# Reading a nanobody interface on a GCN5 family N-acetyltransferase

An arginine, just after two glycines on a strand, is the landmark of this site on a GCN5 family N-acetyltransferase from Fusobacteriaceae. A neighbouring helix carries several glutamates. Nothing here is measured at the bench: structures and effects on binding all come from a model.

Target: MKIRQIEAGDAEKFLRMLKKLDSETEFMMYEPGERRTTLEEQREIIERVQKNGDPVFLVENEEEIVGFLGGRRGTFNRVKHTVYIAMGIVEGYRGQGIGRKLMEQLDRWNVENDISRSELTVMCHNERAVSLYEGMGYQIEGRRKKSLLVDGRFVDEYYMGKTY

Starting nanobody (VHH): QVQLQESGGGLVQAGGSLKLSCTASGLTDDINAMGWFRQIARKKREFVASILLSSGSTNYLDSVKGRFIISRDDAKNTLYLQMNSLKPEDTAVYYCAAISLLLFEPPSEGNNYWGQGTQVTVSS

Structure prediction before any mutation:
Amino acid sequence: MKIRQIEAGDAEKFLRMLKKLDSETEFMMYEPGERRTTLEEQREIIERVQKNGDPVFLVENEEEIVGFLGGRRGTFNRVKHTVYIAMGIVEGYRGQGIGRKLMEQLDRWNVENDISRSELTVMCHNERAVSLYEGMGYQIEGRRKKSLLVDGRFVDEYYMGKTY
Amino acid sequence: QVQLQESGGGLVQAGGSLKLSCTASGLTDDINAMGWFRQIARKKREFVASILLSSGSTNYLDSVKGRFIISRDDAKNTLYLQMNSLKPEDTAVYYCAAISLLLFEPPSEGNNYWGQGTQVTVSS
């Protein structure tokens, strides 16, 4: 099992993994089947990510992508010190410390790239993810009430951040 | 500032054709695609078609594939939607959009820019 940065050649495997996550969990933003991204669109987006130097780490197991941590770096002068992140791990690979390893890889990248603030949003009832982020030094900075509608119910999210 | 202006809507009989146009100005560096959405009254906007700005690769809603053709004239900064074999269910307000496609998440409302819309009405 290997952690590495995304490349344009990963587009098909990455898109397949995203669609699998959409179907497995309520914690992804897309509902099952809602993601309309084509393979060519995914490839071009990955090329832009590579050109911009955004931190996107994949977890690869036997030629399959089974997890990721992706970040978007702020592009304007007032926010160039920040990164917004999201993470997803395919069922069957959760609970093996992979999330922690991805977050540790991000921490190294953030320090090396002069990031002073890493931030995310997470559904409040995603207790496993909240615990992981708190264990990595992220703090809850606010609560977005009714920010999502999930299976007919309104769901709150936390804003969480870590400073370096 | 991004500005989008649609034209070309109107009334047409079923089986007929229309060509929509959208002129664009002020596109920002984060915009990587343009497209068309439509809205039937009181429903959410529905994706119709898009085109990547760099490669020209297209994406279509299944129900319009083979009937609608999206294209772009870079020199005029104009987006087109050729709509053929129109059906009454294609009746909607059609919106031009400038789109920032993201790696894994859906665009937020702040990631798309919209025109004012143009009405297309298909009579039986």

Numbering is sequential along each chain, not by an antibody scheme. Mutations are always in the binder, and each variant is built on and compared with the running best.

## Variant 1

Q: What does p.Glu105Lys do in CDR3?

A: Predicted affinity rises, and the mutation is kept. Glu105's salt bridge to target Arg72 disappears, and lysine only grazes Arg72 and Tyr84. Binder Phe104 gains packing on target Gly71, Arg72 and Tyr84, so a reseated loop may outweigh the lost bridge and backbone hydrogen bonds.

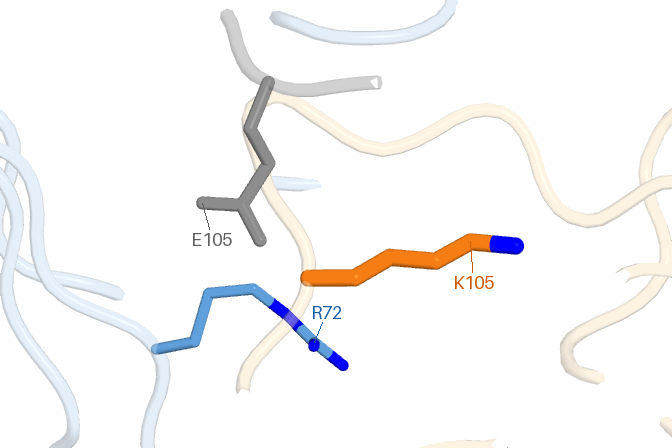
p.Glu105Lys near target Arg72, with the old binder overlaid on the new pose (old side chain gray, new orange, target blue). Dashes in these pictures mark polar contacts in a single prediction; a bond that most other predictions lack is treated as absent in the text.

## Variant 2

Q: How does p.Asp30Glu/p.Gly110Gln fare?

A: Predicted affinity is about unchanged, so the running best stands. CDR1 residue 30 keeps its backbone hydrogen bond to target Arg48. Neither residue at CDR3 position 110 makes steady contact.

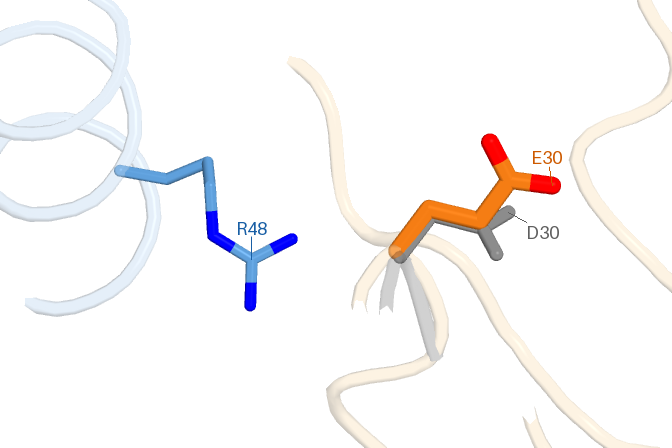
p.Asp30Glu beside target Arg48.

## Variant 3

Q: What follows from p.Ser54Asp/p.Leu103Asn?

A: Predicted affinity falls sharply. In CDR2, a hydrogen bond to target Glu44 becomes a meeting of negative charges. In CDR3, asparagine hydrogen-bonds to target Gln42 but gives up leucine's packing on Phe14 and Val56. Either could be responsible.

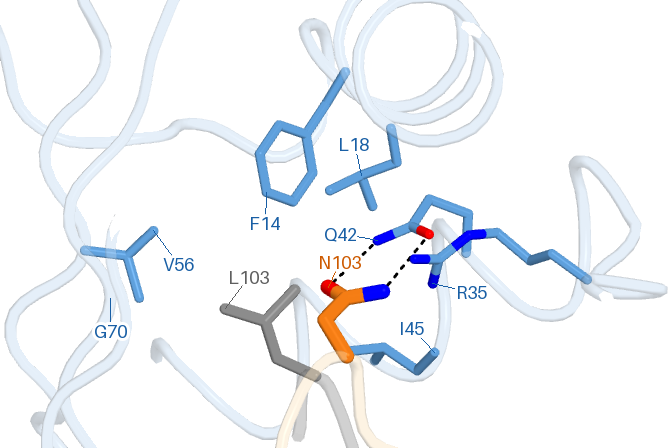
p.Leu103Asn among target residues including Phe14, Gln42, Ile45 and Val56.

## Variant 4

Q: What about p.Asp30Glu/p.Asn112Lys?

A: The pair is expected to help and joins the running best. Residue 30 still bonds through its backbone to target Arg48, while CDR3 position 112 has no steady contact before or after. The contacts do not explain the gain, and neither mutation is tested alone.

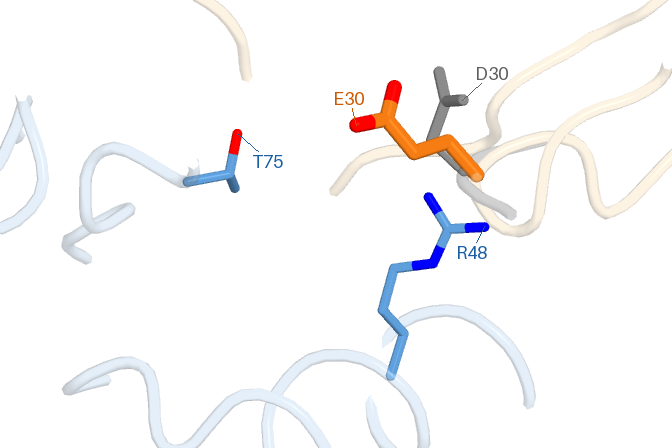
p.Asp30Glu with target Arg48 and Thr75.

## Variant 5

Q: How does CDR3 respond to p.Phe104Val/p.Lys105Pro?

A: Predicted affinity holds roughly level, and the pair is not kept. Valine retains packing on target Gly70, Gly71 and Tyr84 and a backbone hydrogen bond to Arg72, but no longer reaches Ile85 or Ala86. Proline, like lysine, only brushes the target. The aromatic ring appears dispensable here.

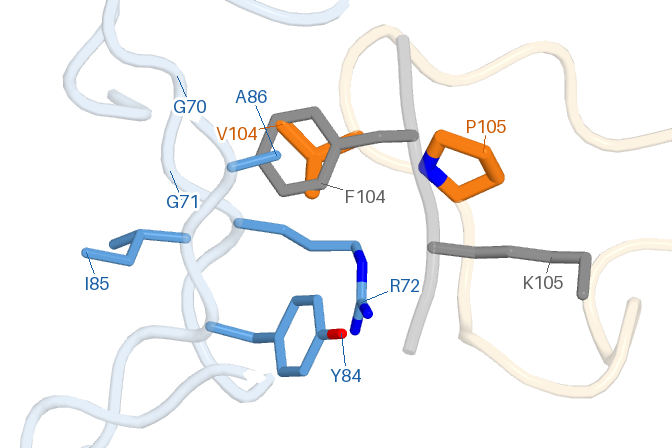
p.Phe104Val/p.Lys105Pro at target Gly70, Gly71, Arg72, Tyr84, Ile85 and Ala86.

## Variant 6

Q: What is the effect of p.Leu103Val?

A: It is expected to hurt. This CDR3 side chain still meets target Phe14 and Ile45 but loses Val56. The hydrophobic patch probably needs leucine's extra reach.

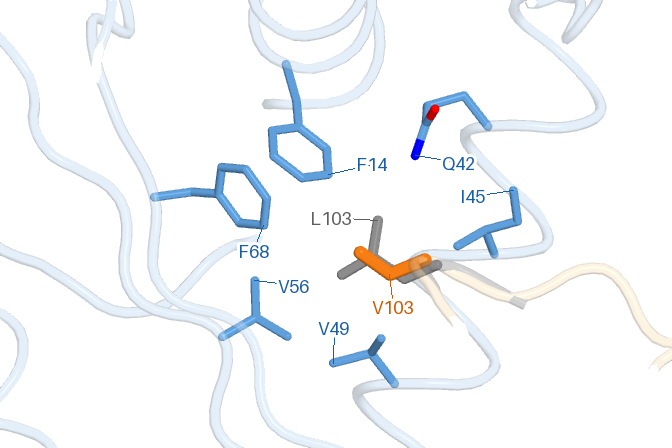
p.Leu103Val among target residues including Phe14, Ile45 and Val56.

## Variant 7

Q: How does p.Phe104Tyr compare?

A: Predicted affinity falls steeply. The ring keeps target Gly70 and Ala86 and gains Phe68, but leaves Gly71, Arg72, Tyr84 and Ile85. Binder Pro107 also loses its hold on target Tyr84 and Thr121. The added hydroxyl may fit poorly, displacing CDR3.

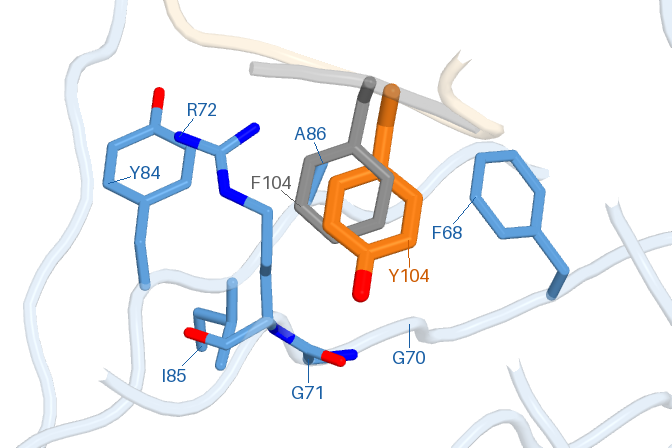
p.Phe104Tyr by target Phe68, Gly70 to Arg72, and Tyr84 to Ala86.

## Variant 8

Q: What happens with p.Asn32Tyr/p.Pro106Met?

A: The pair is expected to hurt badly. CDR1 Asn32 lies against target Arg48, and CDR3 Pro106 against Tyr84, but the variant cannot be placed with confidence. Added bulk and lost loop rigidity are both possible causes.

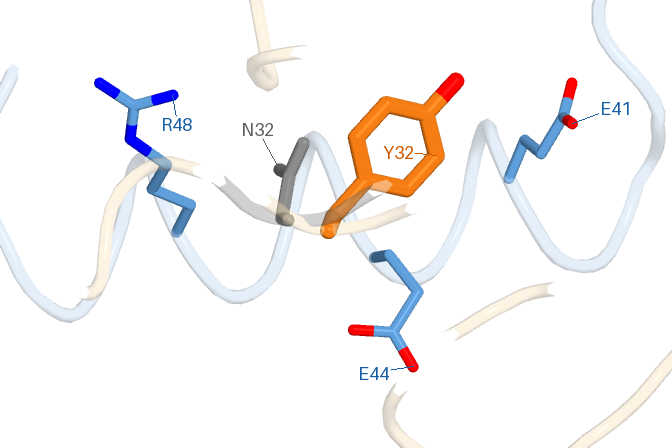
p.Asn32Tyr near target Glu41, Glu44 and Arg48.

## Variant 9

Q: What does p.Phe104Pro bring?

A: A large fall in predicted affinity. Proline touches the same target residues as phenylalanine, but backbone hydrogen bonds vanish from here to target Arg72 and from binder Glu30 to target Arg48. Proline's constrained backbone may strain CDR3, though the contacts do not establish that.

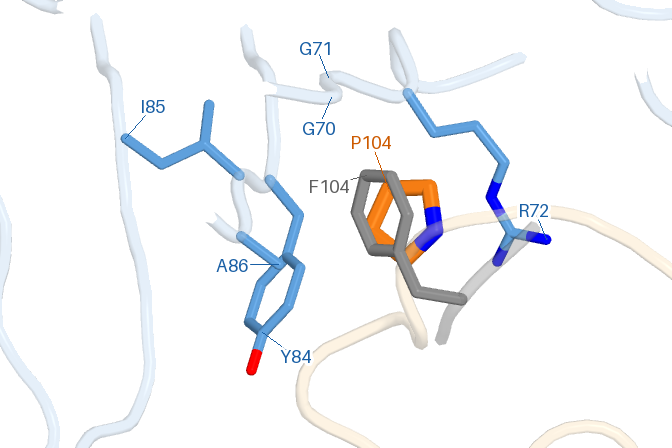
p.Phe104Pro against target Gly70 to Arg72 and Tyr84 to Ala86.

## Variant 10

Q: How does p.Leu101Phe turn out?

A: Predicted affinity falls a long way. CDR3 Leu101 rests on target Glu41 and Ile45, whereas phenylalanine leaves the binding pose uncertain. The ring may be too bulky against this helix.

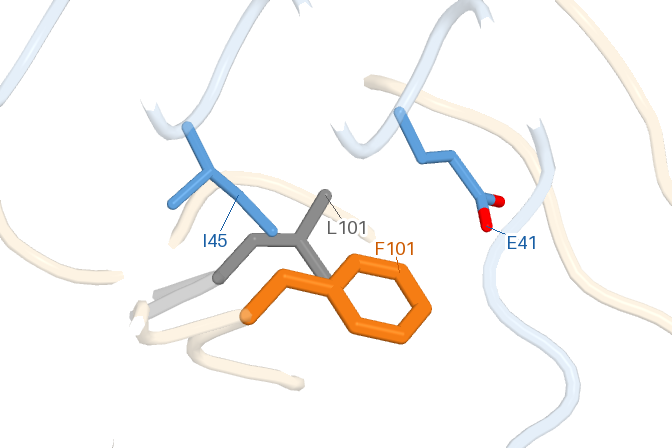
p.Leu101Phe beside target Glu41 and Ile45.

## Variant 11

Q: What comes of p.Glu30Tyr/p.Asn59Arg?

A: The combination is expected to hurt greatly. Tyr30 abandons target Arg48 for target Asn52, Asp54, Arg72 and Thr75. In CDR2, arginine forms a salt bridge with target Glu41, replacing asparagine's hydrogen bonds to Glu41 and the Arg36 backbone. Binder Ser50 also loses Glu41. The bridge may not repay this disrupted network, but blame cannot be divided.

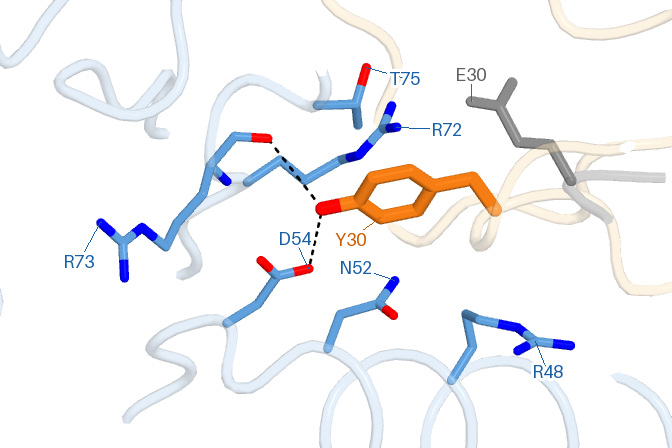
p.Glu30Tyr among target residues including Arg48, Asn52, Asp54, Arg72 and Thr75.

## Variant 12

Q: What does p.Ser54Phe do in CDR2?

A: Predicted affinity falls heavily. Serine's hydroxyl bonds to target Glu44, which phenylalanine's ring cannot do, and no reliable pose emerges. Together with variant 3, this suggests a need for a small, uncharged hydrogen-bond donor.

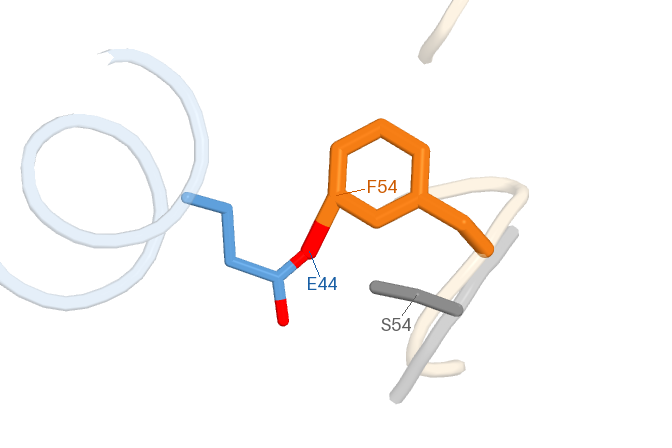
p.Ser54Phe next to target Glu44.

## Variant 13

Q: How does p.Thr28Asn/p.Phe104Val perform?

A: Predicted affinity rises, making this the running best. CDR1 position 28 has no steady contact either way. Valine packs on target Gly70, Tyr84 and Ala86, without the backbone bond to Arg72. Meanwhile binder Glu30 gains a salt bridge to target Arg72, binder Pro106 packs on that arginine, and binder Leu103 reaches target Val49. A smaller side chain may let the loops settle, but neither mutation is isolated.

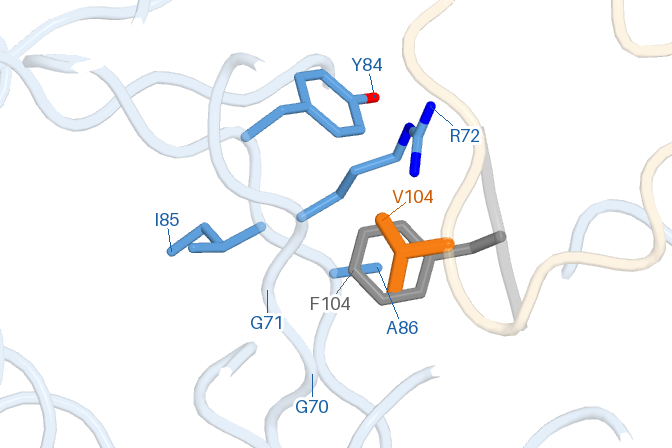
p.Phe104Val by target Gly70 to Arg72 and Tyr84 to Ala86.

## Variant 14

Q: What is the result of p.Asn32Leu?

A: It is expected to hurt severely. Asn32 now lies against target Glu44; leucine keeps that contact and adds Arg48. Despite new polar contacts elsewhere, binder Asn59 loses target Glu41. A hydrophobic group between charged residues may unsettle neighbouring CDR2.

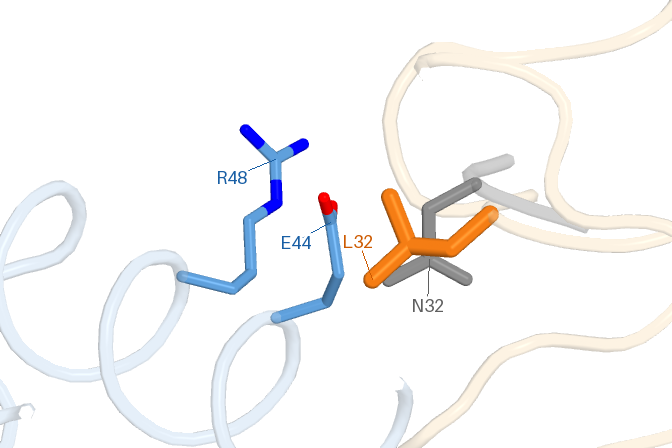
p.Asn32Leu with target Glu44 and Arg48.

## Variant 15

Q: Where does p.Leu52Ser/p.Pro106Gln lead?

A: Predicted affinity falls markedly. In CDR2, serine trades leucine's packing across target Glu40, Glu41 and Glu44 for a hydrogen bond to Glu44. In CDR3, glutamine keeps target Tyr84 but loses Arg72. Lost packing in either loop could explain the result.

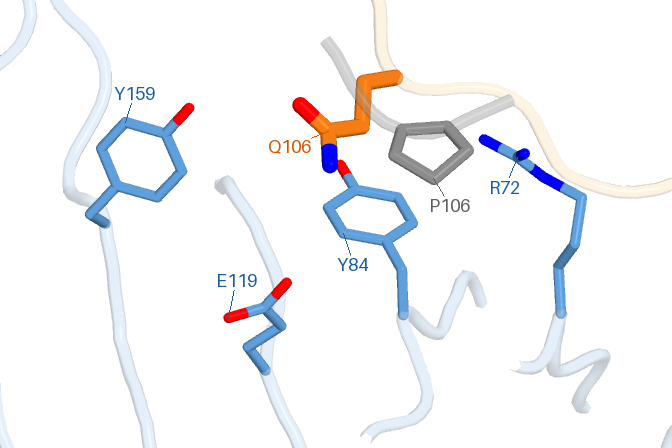
p.Pro106Gln near target Arg72, Tyr84, Glu119 and Tyr159.

## Variant 16

Q: What does p.Asn32Ser/p.Ser50Asp do?

A: Predicted affinity falls. Ser32 touches target Arg48 as well as Glu44. In CDR2, Asp50 puts negative charge beside target Glu41, where serine makes a hydrogen bond, and binder Asn59 loses Glu41 too. Repulsion is plausible, but variant 14 shows that changing position 32 alone can also break that Asn59 contact.

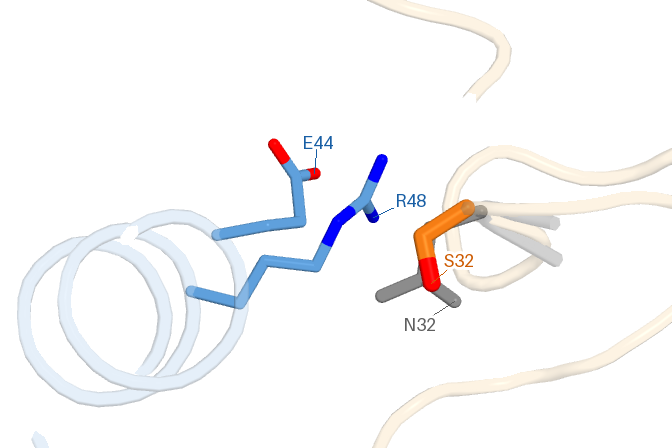
p.Asn32Ser with target Glu44 and Arg48.

## The resulting design

Variant 13 is the overall best, carrying p.Thr28Asn/p.Asp30Glu/p.Phe104Val/p.Glu105Lys/p.Asn112Lys. Its predicted affinity is far above that of the start, and its interface is modelled with confidence.

Final nanobody: QVQLQESGGGLVQAGGSLKLSCTASGLNDEINAMGWFRQIARKKREFVASILLSSGSTNYLDSVKGRFIISRDDAKNTLYLQMNSLKPEDTAVYYCAAISLLLVKPPSEGNKYWGQGTQVTVSS

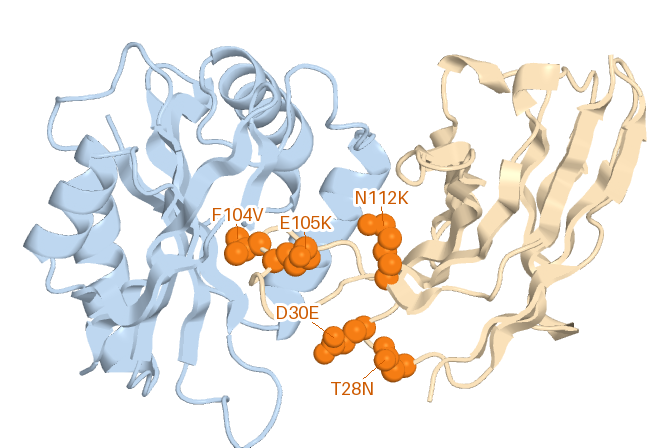
The final complex, with the target pale blue, the binder pale orange and side chains differing from the start as orange spheres.

## What this target wants from a binder

The predictions favor a hydrophobic CDR3 of well-matched size. Leu101 covers target Glu41 and Ile45, and Leu103 reaches target Phe14, Ile45, Val49 and Val56. Position 104 takes valine or phenylalanine against the target strands at Gly70, Tyr84 and Ala86. Target Arg72 meets binder Leu102 and Pro106 and forms salt bridges with binder Glu30 and Glu109, while position 105 does better as lysine than glutamate.

Facing target Glu40, Glu41 and Glu44, the predictions favor uncharged side chains: Ser50, Ser54 and Asn59 for hydrogen bonds, Leu52 for packing, and polar Asn32 alongside. Support for positions 50, 52, 59 and 106 comes only from paired mutations.

They disfavor phenylalanine at 54 or 101, leucine at 32, a shorter side chain at 103, and tyrosine or proline at 104. Acidic residues beside the target's glutamates are probably best avoided too.